Scientist: The target is the chemotaxis protein CheX from Breoghania.

Target sequence: MLIINLPEHLDIEAASDLKATLTAEDGGDRAVCVNAQQVSRVGTACIQVLLSAGRSLSTEGRTFTINAPSPAFLAACADLGLVEELQRWSTD

Starting nanobody, numbered sequentially along its chain: EVQLVESGGGLVEAGGSLRLSCVASGLTFSRYDMAWFRQVPGQEREFVSHISSDGGSTYYADSVKGRFTISRDNAKNAMYLQMNELKPDDTAVYYCAALYISVNDIESEKYYKFWGQGTQVTVSS

Backbone model:
Amino acid sequence: MLIINLPEHLDIEAASDLKATLTAEDGGDRAVCVNAQQVSRVGTACIQVLLSAGRSLSTEGRTFTINAPSPAFLAACADLGLVEELQRWSTD
Amino acid sequence: EVQLVESGGGLVEAGGSLRLSCVASGLTFSRYDMAWFRQVPGQEREFVSHISSDGGSTYYADSVKGRFTISRDNAKNAMYLQMNELKPDDTAVYYCAALYISVNDIESEKYYKFWGQGTQVTVSS
């Protein structure tokens, strides 16, 4: 299982780094777990990268989860109307 | 443009010491985890050591544990590798690498976005 620990600041400048990390798993066979408990700021670009990765991994039949999303992460998803998508990838 | 520049390599006798430096520019250094990898021609790159962005967590490959010490100085945008008790098997080109998005698989080179050009370390008997 690949575990990704999101940093505190996921601004627009971090989006390319996040995308590179997630695309390094393209064609692999591991489940991906993203820990979001430390996130205090997250921009639209980084959320879109995570959505794209989640959809791509689901198409490959691989597990994608977002674990322990912080209040800031949840608020950013809610502002974009993505609460249901987030729930699909959340762990209990 | 991001640049990572290694220095401090050279020829040293077995049992000797070297200190490698990696100086970064074009990025906010304090946000990046850093690592050292090494490569012998004709072989895959081998993980050596990793240090977290704030310097609070370090990790070493078993082959260098107890002999090598990784450190960083975020005020100078620099990372260091102190190499003690050098062996001929440590002969390689040493690369610094940078990682922003932390992963549990820190030994895999594919997650590191930025790389230096390398510095040669040669350990003679």
């Amino acid at each position: 299982m690949l575990i990704i620990n999101l940093p505190e600041h996921l601004d627009i400048e971090a989006a390319s780094d996040l995308k590179a990390t997630l695309t390094a798993e393209d064609g692999g066979d591991r489940a991906v777990c993203v820990n979001a408990q430390q996130v205090s700021r997250v921009g639209t670009a980084c959320i879109q990268v995570l959505l794209s990765a989640g959809r791509s991994l689901s198409t490959e039949g691989r597990t994608f989860t977002i674990n322990a999303p912080s209040p800031a992460f949840l608020a950013a998803c809610a502002d974009l109307g993505l609460v249901e998508e987030l729930q699909r990838w959340s762990t209990d | 443009e991001v640049q990572l520049v290694e220095s401090g390599g050279g020829l040293v006798e077995a049992g000797g010491s070297l200190r490698l430096s990696c100086v970064a520019s074009g990025l906010t250094f304090s946000r990046y985890d850093m690592a050292w990898f090494r490569q012998v021609p004709g072989q895959e790159r081998e993980f050596v050591s990793h240090i977290s962005s704030d310097g609070g967590s370090t990790y070493y490959a078993d082959s260098v544990k107890g002999r090598f010490t990784i450190s960083r100085d975020n005020a100078k945008n620099a990372m260091y590798l102190q190499m003690n008790e050098l062996k001929p098997d440590d002969t390689a080109v040493y690369y610094c690498a940078a990682l922003y998005i932390s992963v549990n698989d820190i030994e895999s080179e594919k997650y590191y976005k930025f790389w230096g050009q390398g510095t040669q370390v040669t350990v003679s008997s």

Every structure and outcome here is computed, and none comes from a binding measurement.

What happens in the first trial, with methionine in place of Phe114 in the binder's CDR3?

Colleague: The edit is predicted to be harmless, but no gain, so the parent sequence stays. Phenylalanine only grazes the target's Asp17, and methionine finds no lasting partner. Elsewhere, the binder's Arg31 gains a hydrogen bond to the target's His9, to no evident effect.

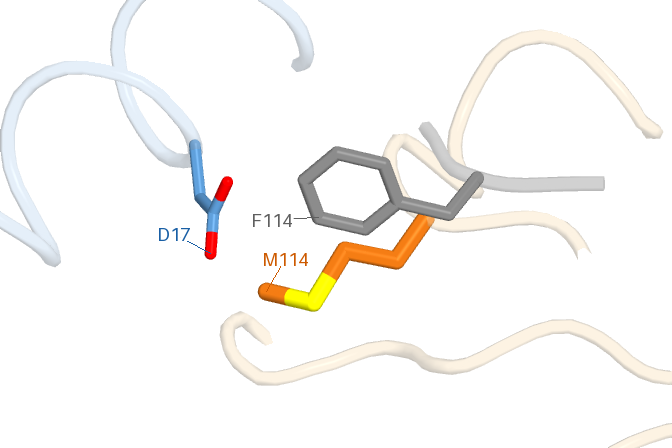
Methionine in place of Phe114 near target Asp17, with the old side chain gray, the new one orange and target residues blue. Only one of the repeated predictions is pictured each time, with dashes for its possible hydrogen bonds; the description keeps to bonds found in a majority of the models.

Scientist: And isoleucine in place of Asn104, also in CDR3?

Colleague: Predicted binding is much weaker, and the edit is dropped. Asparagine hydrogen-bonds to the backbone of the target's Met1 and Ile3 and rests against Leu2 and Ile3. Isoleucine keeps the main-chain pairing and contact with Ile3, but its side chain cannot form hydrogen bonds. The exposed edge of this target strand probably needs a polar partner.

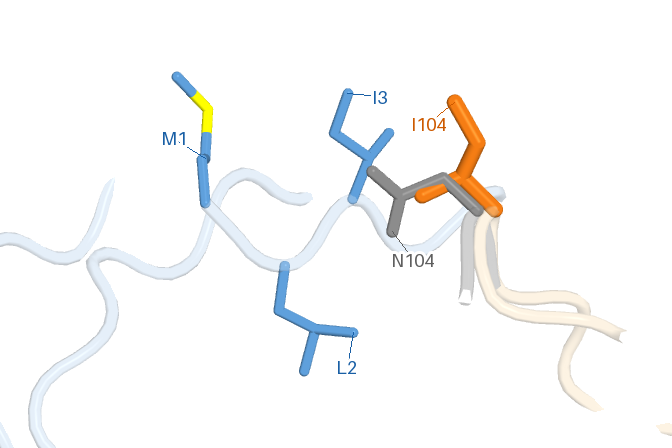
Isoleucine in place of Asn104, with target Met1, Leu2 and Ile3.

Scientist: What does phenylalanine in place of Tyr111 do in that loop?

Colleague: It is predicted to strengthen binding, and it joins the parent sequence. Either ring lies against the target's Leu2, Thr21 and Ala24, between a strand and a helix. Removing the hydroxyl costs hydrogen bonds to the target's Glu25 and Arg30, so those may not have repaid the cost of taking it out of water.

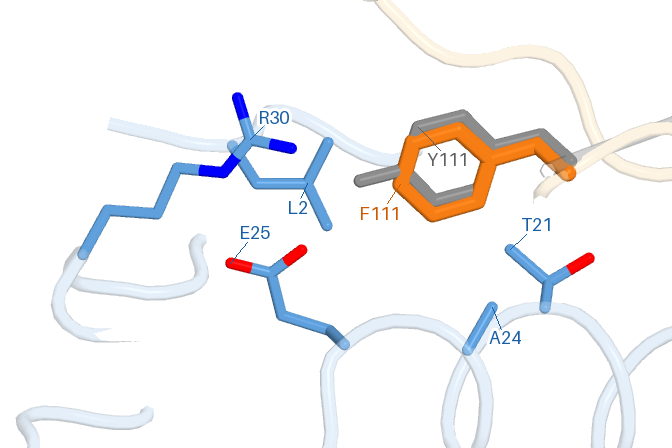
Phenylalanine in place of Tyr111, with target Leu2, Thr21, Ala24, Glu25 and Arg30.

Scientist: How about phenylalanine in place of Asp105, in CDR3?

Colleague: That underperforms in silico, so aspartate stays. It forms a salt bridge with Arg30 in a target loop. The ring instead touches the target's Met1, Leu2 and Arg30, but the added surface apparently cannot replace the charge pairing.

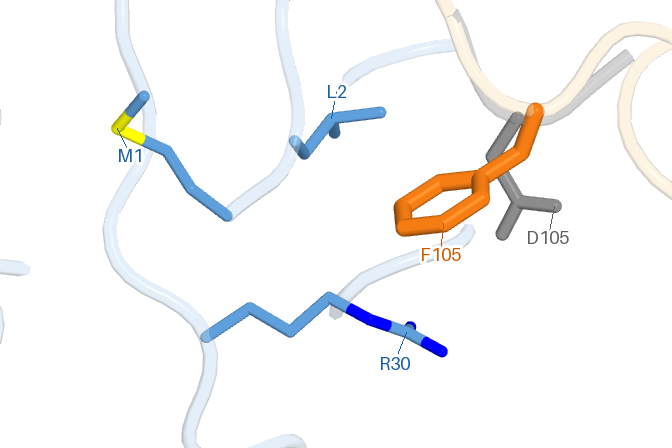
Phenylalanine in place of Asp105, with target Met1, Leu2 and Arg30.

Scientist: What comes of glycine in place of Ser102, in the same loop?

Colleague: Predicted binding is about the same, and serine is retained. Both residues hydrogen-bond to Asn5 of the target strand, backbone to backbone, which requires no side chain.

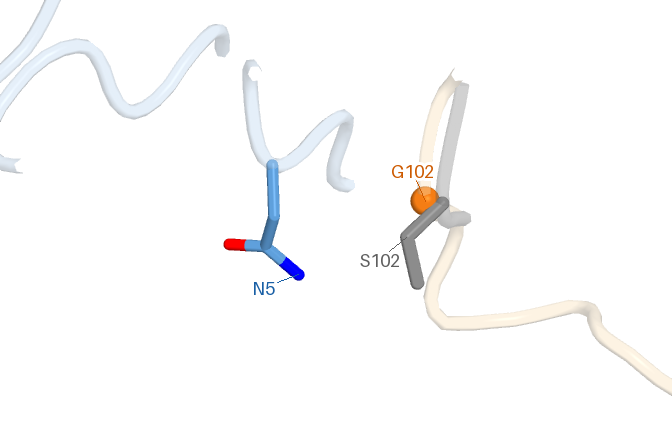
Glycine in place of Ser102, beside target Asn5.

Scientist: And arginine in place of Tyr100, earlier in CDR3?

Colleague: The modelled interaction gets stronger, so arginine enters the parent sequence. Tyrosine lies against the target's Pro7, Ala14 and Asp17 and hydrogen-bonds to the backbone of His9. Arginine keeps the contact with Ala14 and Asp17 and forms a salt bridge with the target's Asp11. A long, positive side chain plausibly suits this acidic patch.

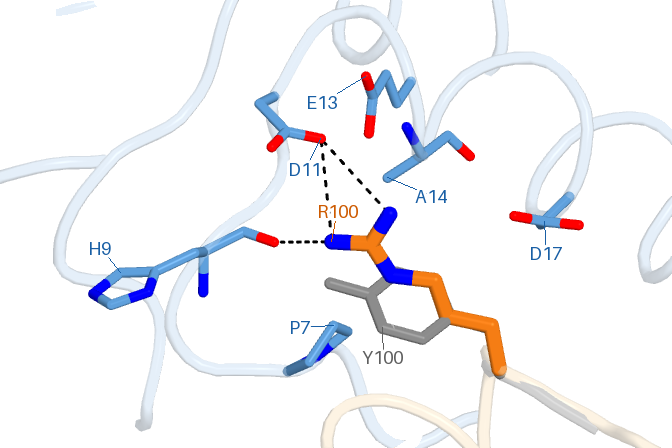
Arginine in place of Tyr100, with target Pro7, His9, Asp11, Glu13, Ala14 and Asp17.

Scientist: Next door, what about histidine in place of Leu99?

Colleague: It makes no real difference in silico and is not carried forward. Leucine just brushes the target's Thr21, and histidine holds no consistent contact, so there seems little to lose here.

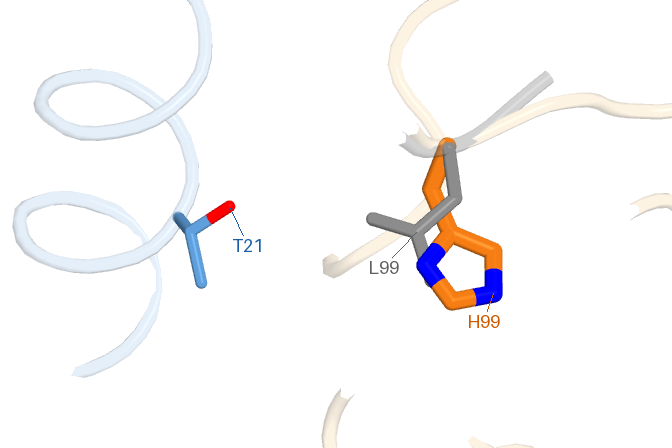
Histidine in place of Leu99, near target Thr21.

Scientist: How does the trial with threonine in place of Asp105 go?

Colleague: This edit is predicted to be harmful, and the parent sequence stands. Aspartate both rests against the target's Arg30 and pairs with its charge, whereas threonine only skims Leu2 and Arg30. A small polar residue does no rescuing where the ring failed, which points to the negative charge.

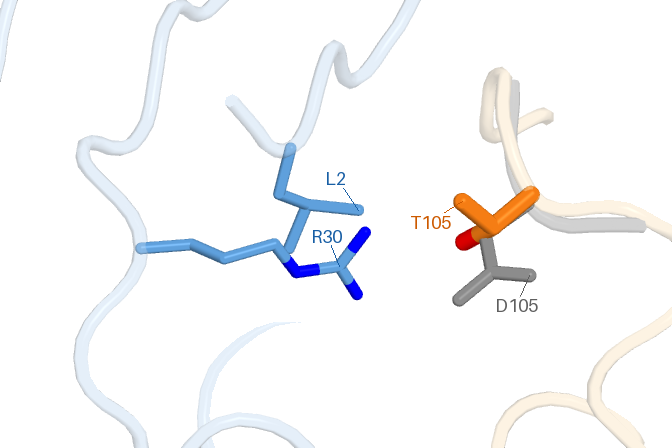
Threonine in place of Asp105, with target Leu2 and Arg30.

Scientist: What about asparagine in place of the binder's Arg100?

Colleague: The modelled interaction holds about level, and arginine stays. Asparagine gives up the salt bridge to the target's Asp11 and the contact with Ala14 and Asp17, and hydrogen-bonds to Thr21 instead. Meanwhile the binder's Arg31 gains a salt bridge, and its Tyr32 a hydrogen bond, with the target's Glu13. These may compensate, so a positive charge at position 100 is not essential in this parent sequence.

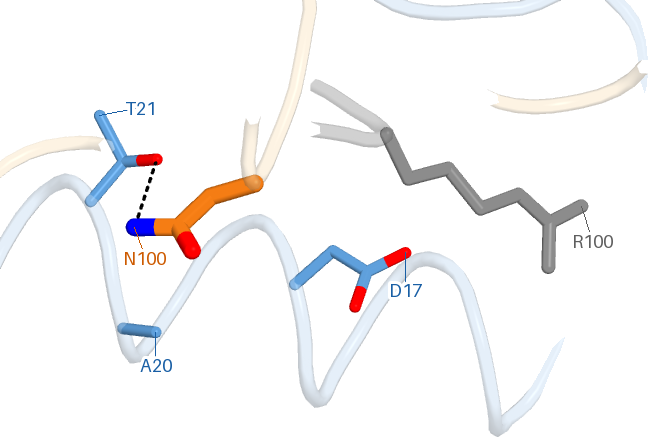
Asparagine in place of Arg100, with the old binder laid onto the new pose and target Asp17, Ala20 and Thr21 drawn.

Scientist: And arginine in place of Lys113, late in CDR3?

Colleague: Predicted binding hardly moves, so lysine remains. Both hydrogen-bond to the target's Ser16 and form a salt bridge with Asp17. Arginine adds closer contact with those residues, and the binder's Arg31 gains a hydrogen bond to the target's His9, without clear benefit. Either positive side chain seems to serve.

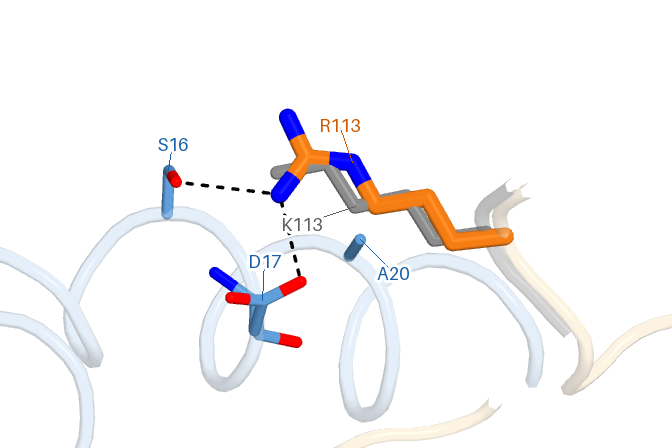
Arginine in place of Lys113, with target Ser16, Asp17 and Ala20.

Scientist: Over in CDR1, what does arginine in place of Tyr32 do?

Colleague: It outperforms the parent sequence in silico and is carried forward. Tyrosine by now makes only glancing contact with the target's Asp17, while arginine forms salt bridges with Glu13 and Asp17 on the helix. A positive charge plausibly suits those acids, but other contacts move too.

The binder's Arg100 trades the target's Ala14 for Ala20, and its Ile101 trades Asp17 for Ile4. The binder's Ser102 gains a hydrogen bond to the target's Asn5, and its Lys113 loses the one to Ser16. The gain may partly reflect this resettling.

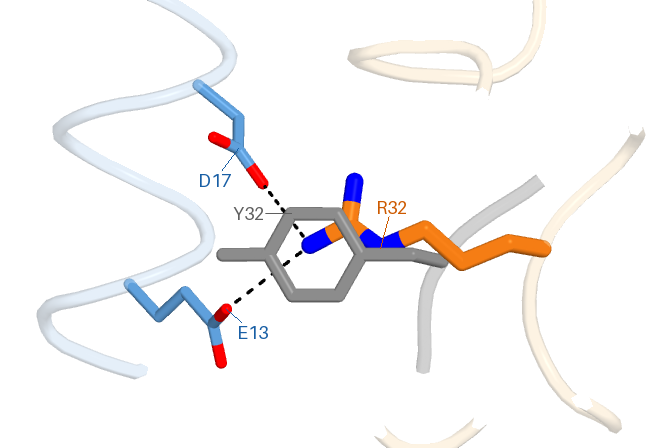
Arginine in place of Tyr32, with target Glu13 and Asp17.

Scientist: With that in the binder, what about threonine in place of Arg100?

Colleague: Predicted binding is weaker, so arginine is kept. It now stretches along the target's Asp17, Ala20 and Thr21, and threonine offers only a hydrogen bond to Thr21. Lost coverage of the helix may matter. However, asparagine made the same bond without penalty in an earlier parent sequence, so these contacts alone don't explain the result.

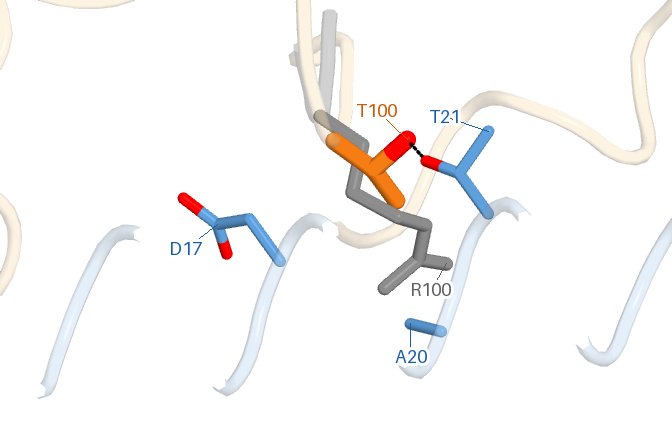
Threonine in place of Arg100, with target Asp17, Ala20 and Thr21.

Scientist: How does asparagine in place of the binder's Ser102 fare?

Colleague: It is predicted to be harmless, with no advantage, and serine stays. Both pair with the backbone of the target's Asn5, hydrogen-bond to that residue through the side chain and nestle against it.

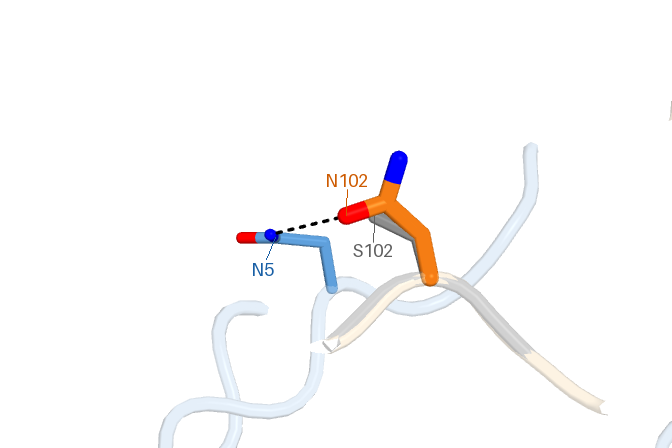
Asparagine in place of Ser102, beside target Asn5.

Scientist: And proline in place of the binder's Asp105?

Colleague: The modelled interaction gets far weaker, and the edit is discarded. Proline touches the target's Leu2 but forfeits the salt bridge with Arg30. The binder's Asn104 also loses contact with Leu2, and its Lys110 loses a hydrogen bond to the target's Ala24 backbone and a salt bridge with Glu25. Proline's rigid backbone probably distorts CDR3 on top of removing the charge.

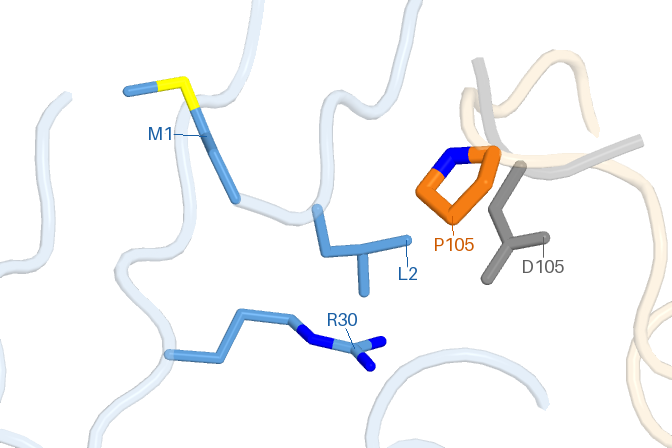
Proline in place of Asp105, with target Met1, Leu2 and Arg30.

Scientist: What happens with aspartate in place of the binder's Ser102?

Colleague: Predicted binding is essentially unchanged, and so is the parent sequence. Aspartate reproduces all of serine's contacts with the target's Asn5. Since glycine and asparagine are also tolerated, the backbone bond appears to be what counts.

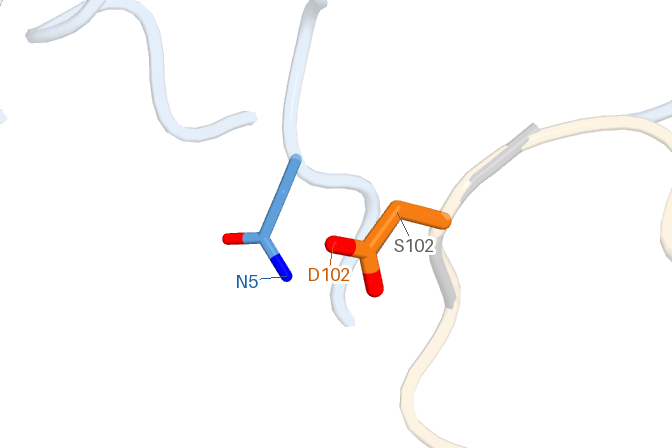
Aspartate in place of Ser102, beside target Asn5.

Scientist: What about serine in place of the binder's Asn104?

Colleague: The two perform alike in silico, so asparagine stays. Serine loses the hydrogen bond to the target's Met1 and the contact with Leu2, and the binder's Val103 also slips off Leu2. Yet serine still bonds to the target's Ile3 backbone through both its main chain and its hydroxyl. Isoleucine lacked that side-chain bond, which suggests it is the important one, although isoleucine's branched bulk may also have hurt.

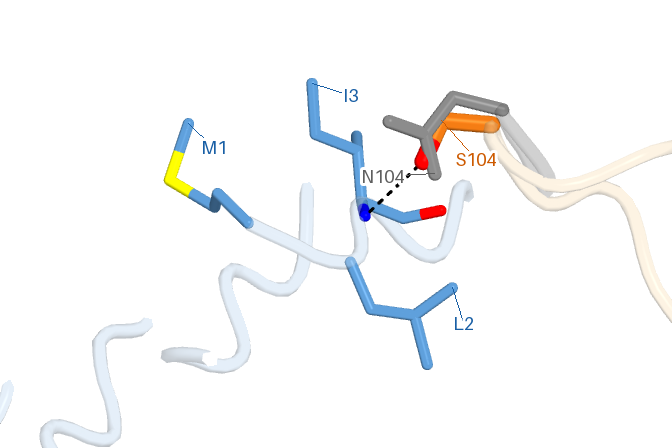
Serine in place of Asn104, with target Met1, Leu2 and Ile3.

Scientist: Back in CDR1, how does lysine in place of Arg32 do?

Colleague: The modelled interaction is about as strong, and arginine is retained. Lysine loses the salt bridges with the target's Glu13 and Asp17, coming only just within reach of Asp17. Those bridges therefore seem dispensable. A positive charge near the acidic helix may be enough, though the contacts don't settle it.

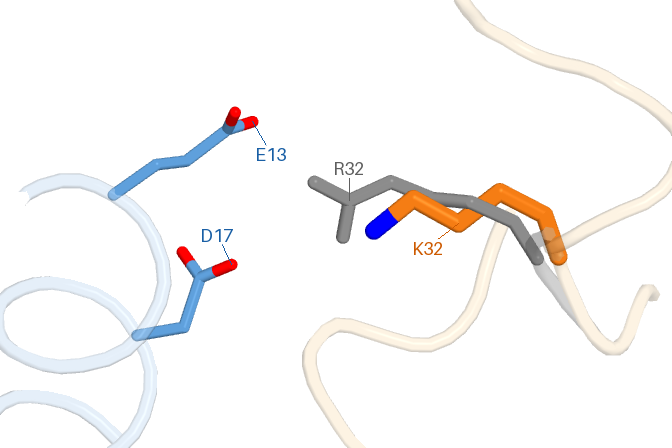
Lysine in place of Arg32, with target Glu13 and Asp17.

Scientist: And leucine in place of Ile101, in CDR3?

Colleague: This is predicted to be harmless but no improvement, so isoleucine stays. It sits among the target's Ile4, Pro7, Leu18 and Thr21, and leucine keeps all but Thr21. This largely hydrophobic site between strand and helix seems to accept either shape.

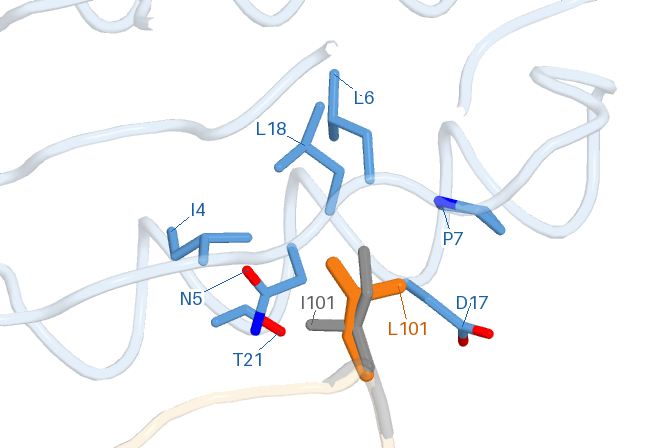
Leucine in place of Ile101, with target Ile4, Asn5, Leu6, Pro7, Asp17, Leu18 and Thr21.

Scientist: Which design comes out best overall?

Colleague: The one with arginine in place of Tyr32, arginine in place of Tyr100 and phenylalanine in place of Tyr111. Its predicted binding is far stronger than the starting nanobody's, and its interface is modelled with confidence.

Final sequence: EVQLVESGGGLVEAGGSLRLSCVASGLTFSRRDMAWFRQVPGQEREFVSHISSDGGSTYYADSVKGRFTISRDNAKNAMYLQMNELKPDDTAVYYCAALRISVNDIESEKFYKFWGQGTQVTVSS

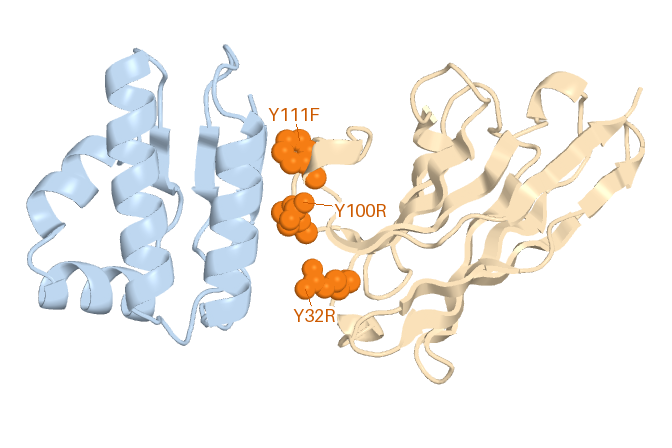
The whole final complex, with the target pale blue, the binder pale orange and side chains that differ from the start as orange spheres.

Scientist: So what does this target want from a binder?

Colleague: The predictions favor a CDR3 that pairs backbone to backbone with the target's strand at Ile3 and Asn5. Binder position 102 accepts glycine or small polar residues, while 104 prefers a small hydrogen-bonding side chain such as asparagine or serine. Hydrophobic residues cover the adjoining surface: isoleucine or leucine at 101, phenylalanine over tyrosine at 111, and valine, never varied here, at 103.

They also favor matching charges. Aspartate at binder position 105 meets the target's Arg30, and arginine or lysine at 32 and 113 faces the acidic helix around Asp17. Arginine at 100 lies along that helix, though asparagine matched it in an earlier parent sequence. The binder's Lys110 pairs with the target's Glu25 but is untested, and positions 99 and 114 seem to contribute little.

The things to avoid are a branched hydrophobic residue at binder position 104, threonine at 100, and any loss of the negative charge at 105, above all to proline.